Client: The target is an HTH arsR-type domain-containing protein: MVRTPNSEPDVFGALSHPARRQMLEVLAEADYSVNEIAGHFAMSRPAVSQHLAILKDAGLVTDRREGRCIYYRMEPLGLKPVIDWVSHYRAFWPKHIEQLENLLDKMDE

The starting minibinder is: SDEELRIFGYAMRVFLRYVGRRAIQRGTREQIEQVIEVLQGLKKDFERAAEAVAENKLFVRILEDLQKLIDEIVKGLREKLAQ

Backbone model:
Amino acid sequence: MVRTPNSEPDVFGALSHPARRQMLEVLAEADYSVNEIAGHFAMSRPAVSQHLAILKDAGLVTDRREGRCIYYRMEPLGLKPVIDWVSHYRAFWPKHIEQLENLLDKMDE
Amino acid sequence: SDEELRIFGYAMRVFLRYVGRRAIQRGTREQIEQVIEVLQGLKKDFERAAEAVAENKLFVRILEDLQKLIDEIVKGLREKLAQ
């Protein structure tokens, strides 16, 4: 019987491409439509949509439909697998990251 | 790997900037003070980590840049509290 390991979103893979990192920085400041994101990067709409799909599959963004437009929003908790990646060596900062996560949740209530 | 360390540094910067922005936009005065306190503790964690990994120059650089970012975010939060 083969045990499959628990799978996690591929956040490292999603962030390996410079354009996706830049898109996430843009979305950290505000929610944007696909057209608005495409304007920031001088990319075609289909190219932007492909990058956003990869970010969404990794849990780094969510989308919503408003009328005829689809808007994207950064999901900051999706960064946790990467920011916690180092702490398993020495447990340097997991307490403080958890406290910031809790404060973010309370501020969104 | 060096690539993974750079991605870590990037992800932490984005997360911390989001925390600071949300605190300015939505935080009560008490919540902003709590964010400052936690960020200062996190800065000390980064300082200790930089000492623990001193042989890895890239990692040290990333941790030092994160400490500077925390200083910038805390300054903005204190300015918000002072209005």

Consultant: The structures, and every verdict on whether binding rises, falls or holds, are computed rather than measured.

Client: Does Y10F with R13K leave binding unchanged?

Consultant: No, predicted binding goes up. In binder helix 1, F10 gives up tyrosine's hydrogen bond to the backbone of target R21, but keeps its packing and adds target L24. K13 forms a salt bridge with target E25, where arginine had no steady contact. Either substitution could explain the gain, and this mutant becomes the running best.

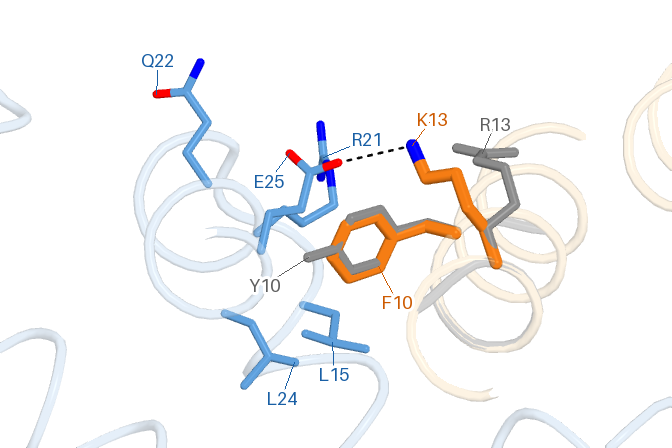
Y10F and R13K, with old side chains gray, new ones orange, and target L15, R21, Q22, L24 and E25 blue. Dashes in these pictures mark polar contacts in a single prediction; the text counts only contacts that most of the models share.

Client: For my report, what is the expected effect of R21E with D45I?

Consultant: They are expected to diminish binding. Binder R21, in helix 1, hydrogen-bonds to the backbone of target A28 and E29, while glutamate finds no lasting partner. In helix 2, I45 still lies against target F92 and W93 but cannot hydrogen-bond to H96. Either polar loss may matter.

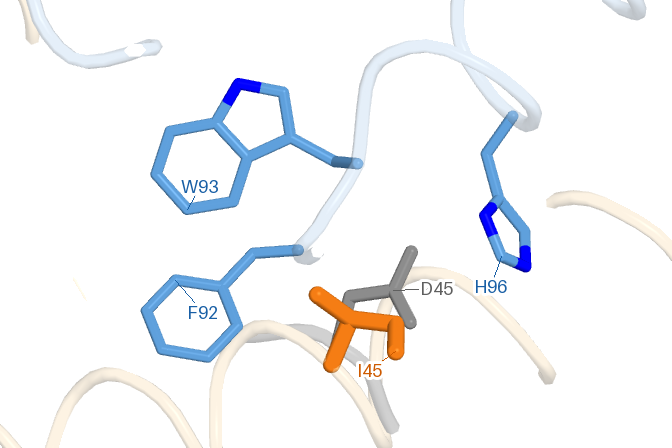
D45I beside target F92, W93 and H96.

Client: If the running best acquires G41E and A49K, which way does binding move?

Consultant: Downward, the prediction says. Both helix 2 positions gain contact: E41 rests on target H96, which glycine only grazed, and K49 reaches beyond target F92 to Y89, W93 and the R90 backbone. These contacts don't explain the decline.

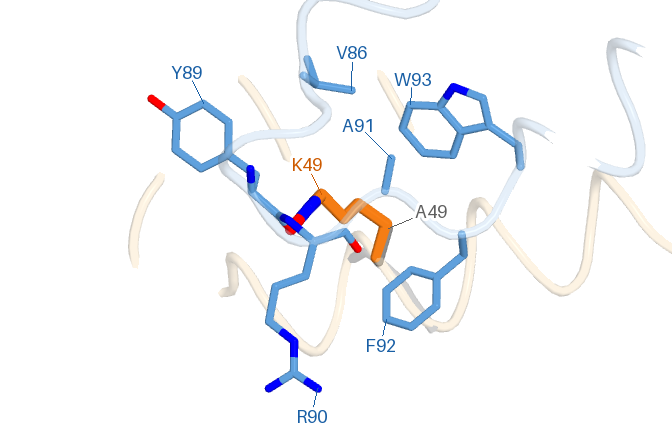
A49K with target Y89, R90, F92 and W93.

Client: Is the K13Y mutant going to bind worse?

Consultant: Yes, it is predicted to. The salt bridge to target E25 becomes a hydrogen bond, and binder F10 stops touching E25. That suggests a positive charge suits this acidic neighbour better than a neutral ring.

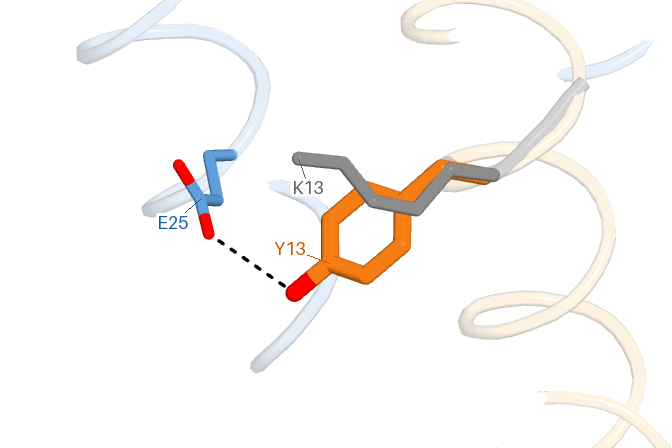
K13Y next to target E25.

Client: Does F10E with V35Y leave binding unchanged?

Consultant: No, computed binding goes down. E10 keeps only target R21, losing L15, L24 and E25, while Y35 in helix 2 adds target L100 to L103. A carboxylate probably fits the leucines around position 10 poorly, though the bulkier Y35 could share the blame.

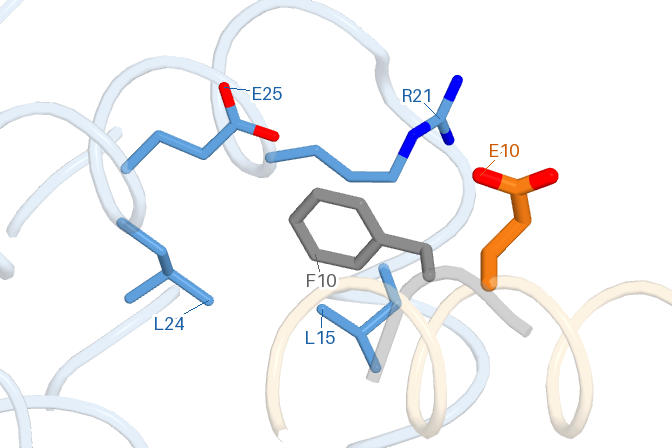
F10E among target L15, R21, L24 and E25.

Client: In short, what should I expect from E4V with Y18I?

Consultant: A large drop in predicted binding. V4, near the start of helix 1, keeps target F12 and W85. Further along, I18 holds target P76 and touches A28 but loses M74 and L104, and binder F8 and V14 each shed a contact. Tyrosine's reach plausibly matters, although neither substitution is isolated.

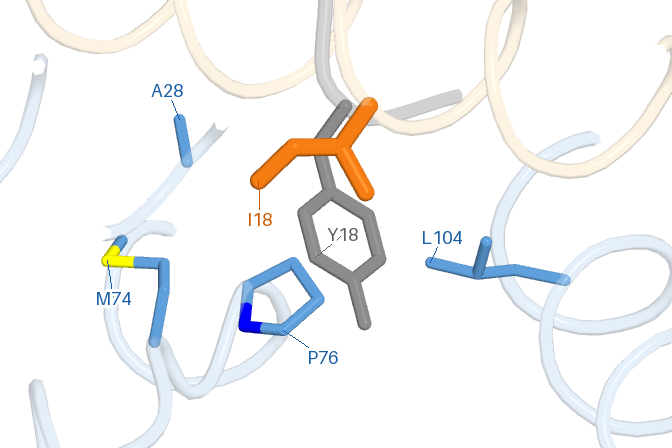
Y18I with target A28, M74, P76 and L104.

Client: Suppose the running best takes E4R and F59M. Where does binding go?

Consultant: Probably nowhere; the prediction stays about flat. R4 lies on target F12 and W85 as glutamate did. In helix 3, F59 sits against target V86 and Y89, whereas methionine only brushes V86 and W93. The effects may be small or may cancel, and neither substitution is kept from this mutant.

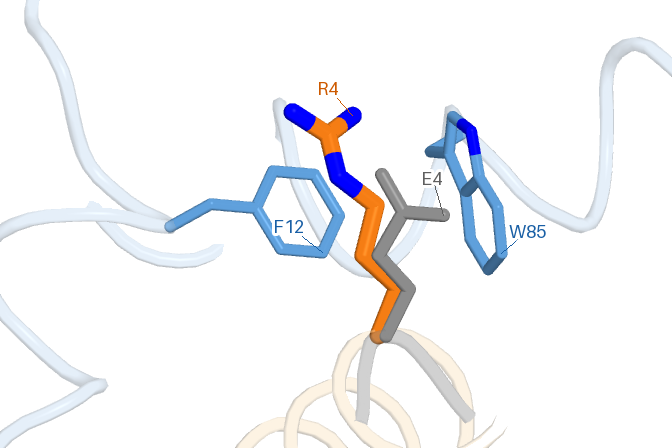
E4R beside target F12 and W85.

Client: Will the mutant with E4D and F15H bind worse?

Consultant: Yes, worse in the model. D4 retains the same partners. F15, midway along helix 1, spans target I83, I97, L100, E101 and L104, but histidine keeps only I83 and turns toward P76 and L79. Those lost contacts might contribute, but the pair leaves the cause open.

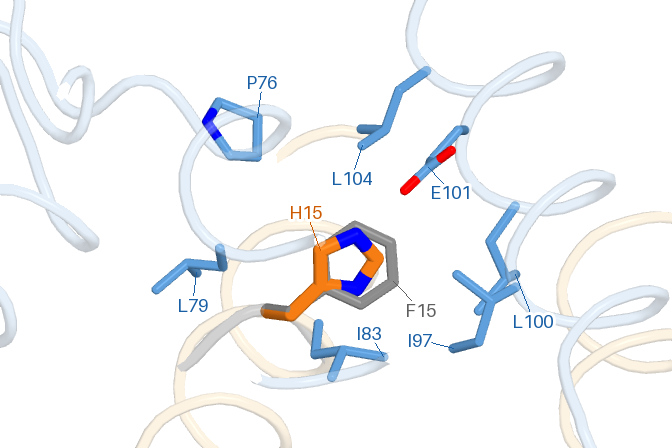
F15H amid target P76, L79, I83, I97, L100, E101 and L104.

Client: Is binding unchanged by I7G with G41P?

Consultant: No, modelled binding falls. Binder I7, in helix 1, covers target F12, L15, S16 and V82, while glycine scarcely reaches V82, and neighbouring binder F8 loses packing too. P41 gains contact with target H96, but proline and glycine both tend to destabilize helices, so either could hurt.

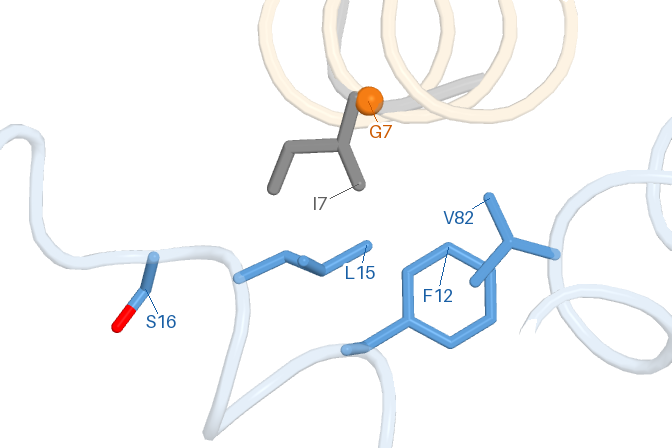
I7G with target F12, L15, S16 and V82.

Client: What is the expected effect of R48E?

Consultant: It is expected to weaken binding. Both side chains at this helix 2 position merely skim target F92. Far away, binder R21 loses its hydrogen bond to the target A28 backbone, but nothing local accounts for the result.

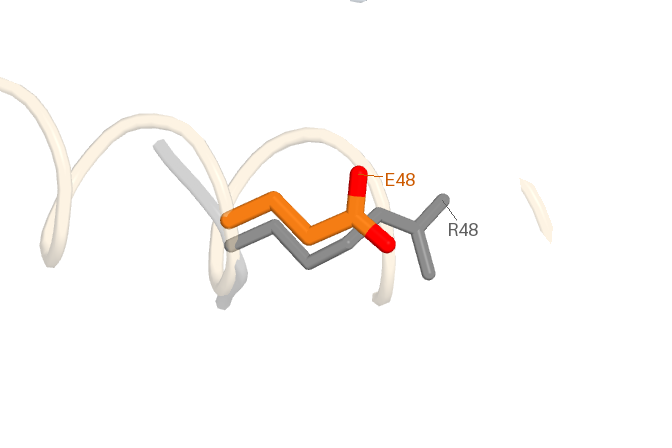
R48E, with no target residue near enough to draw.

Client: If the running best acquires F8W and F15E, which way does binding move?

Consultant: Upward, by the prediction. In helix 1, W8 keeps target V82, I83, W85 and V86, trades W93 for F92, and hydrogen-bonds to the I83 backbone, which phenylalanine's ring cannot do. E15 touches only target I83 and E101, the latter an unfavourable like charge. Chemistry points to tryptophan as the likelier benefit, but both substitutions enter the running best together.

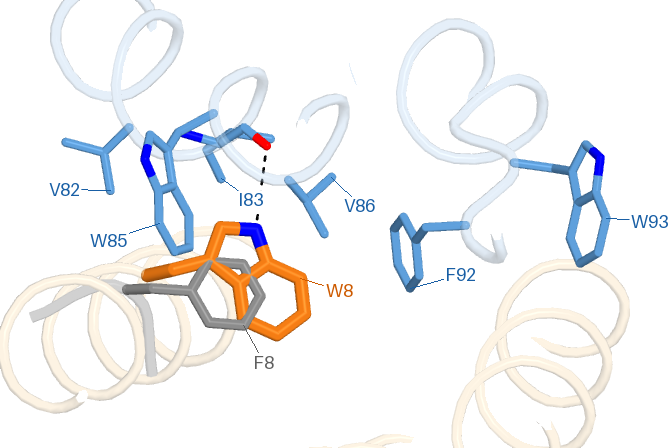
F8W against target V82, I83, W85, V86, F92 and W93.

Client: Is the mutant with M12I and R21L going to bind worse?

Consultant: Yes, predicted binding is weaker. In helix 1, I12 keeps target I83 but loses I97. L21 still touches target E29, without arginine's salt bridge to it or hydrogen bond to the A28 backbone. Both replacements of binder R21 accompany declines, hinting that its polar contacts matter, though neither comes alone.

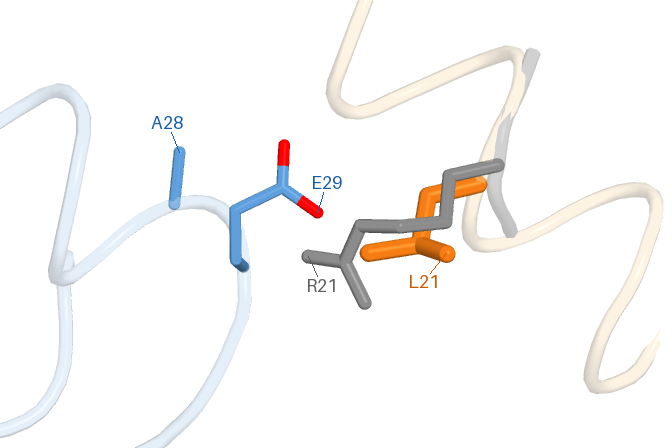
R21L near target A28 and E29.

Client: Does E4G with R22H leave binding unchanged?

Consultant: Yes, about unchanged as computed. G4 all but lets go of target F12 and W85. Late in helix 1, H22 keeps target L104, adds M107, and swaps a salt bridge with D108 for a hydrogen bond. Both positions seem tolerant, unless the effects offset. The running best stays.

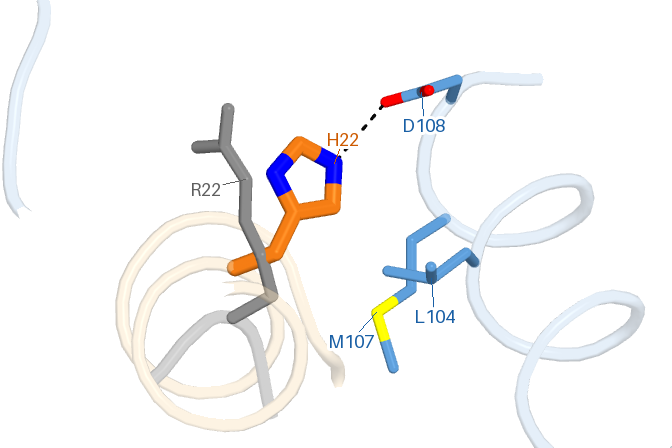
R22H with target L104, M107 and D108.

Client: For my report, what is W8F expected to do?

Consultant: It is expected to diminish binding greatly. The hydrogen bond to the target I83 backbone disappears, as does this position's packing on V82 and F92. Renewed contacts with target W93 evidently don't compensate. This single substitution shows tryptophan's importance, at least alongside binder E15.

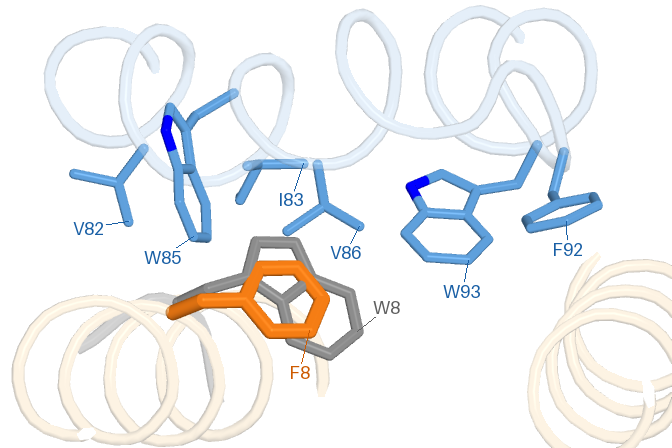
W8F against target V82, I83, W85, V86, F92 and W93.

Client: Were the running best to acquire R17K, where would binding move?

Consultant: Probably nowhere; it is modelled as roughly level. Lysine, in helix 1, forms a salt bridge with target E25, which arginine hardly reaches in the running best. Exposed salt bridges often add little, which may apply here. R17 stays.

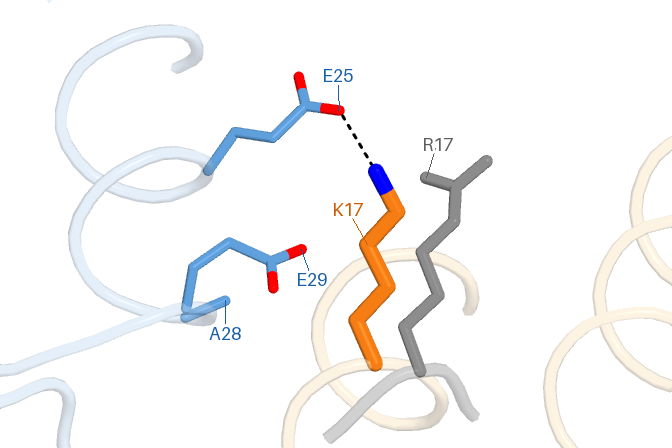
R17K near target E25, A28 and E29.

Client: Is the mutant with E4R alone going to bind worse?

Consultant: No, it is predicted to bind better, and it becomes the running best. R4 touches the same target F12 and W85, so contacts don't explain the gain. The earlier flat result with E4R involved F59M and a different background, either of which might mask a benefit.

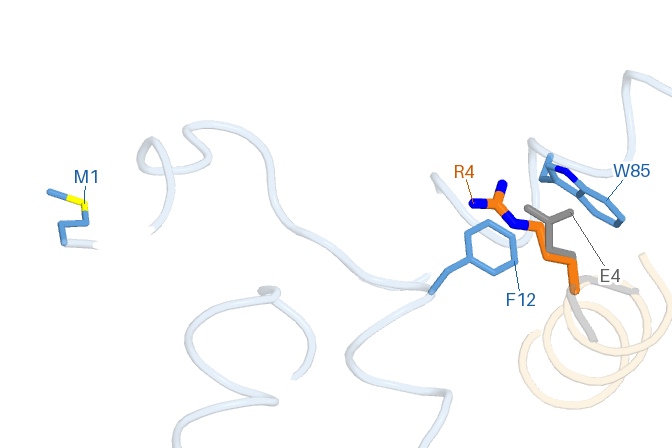
E4R with target M1, F12 and W85.

Client: Which design is best overall?

Consultant: That last mutant, carrying E4R, F8W, Y10F, R13K and F15E. It is predicted to bind far better than the start, with a confidently modelled interface: SDERLRIWGFAMKVELRYVGRRAIQRGTREQIEQVIEVLQGLKKDFERAAEAVAENKLFVRILEDLQKLIDEIVKGLREKLAQ

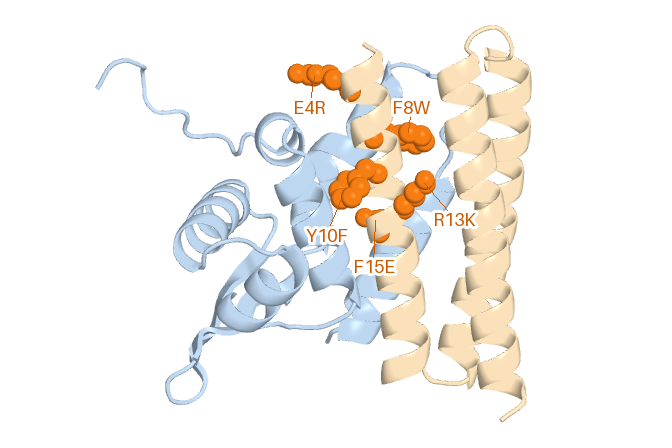
The final complex, with the target pale blue, the binder pale orange, and side chains that differ from the start as orange spheres.

Client: What does this target want from a binder?

Consultant: The predictions favor a largely hydrophobic face on helix 1. The clearest preference is tryptophan at 8, packing on target V82, I83, W85 and V86 while donating a hydrogen bond to the backbone. Paired substitutions suggest keeping isoleucine at 7, phenylalanine at 10 and tyrosine at 18. In helix 2, binder V35, V38, L39 and L42 cover the target helix around I97, L100 and L103.

Around that core, the predictions favor positive side chains: lysine at 13 for target E25, probably arginine at 21 for target A28 and E29, and arginine at 4 for unclear reasons. Binder E15 is carried along without evidence that it helps by itself. Avoid tyrosine at 13, glutamate at 48 and a return to phenylalanine at 8. With less certainty, avoid acids at 10 and 21, shorter side chains at 7 and 18, and proline within helix 2.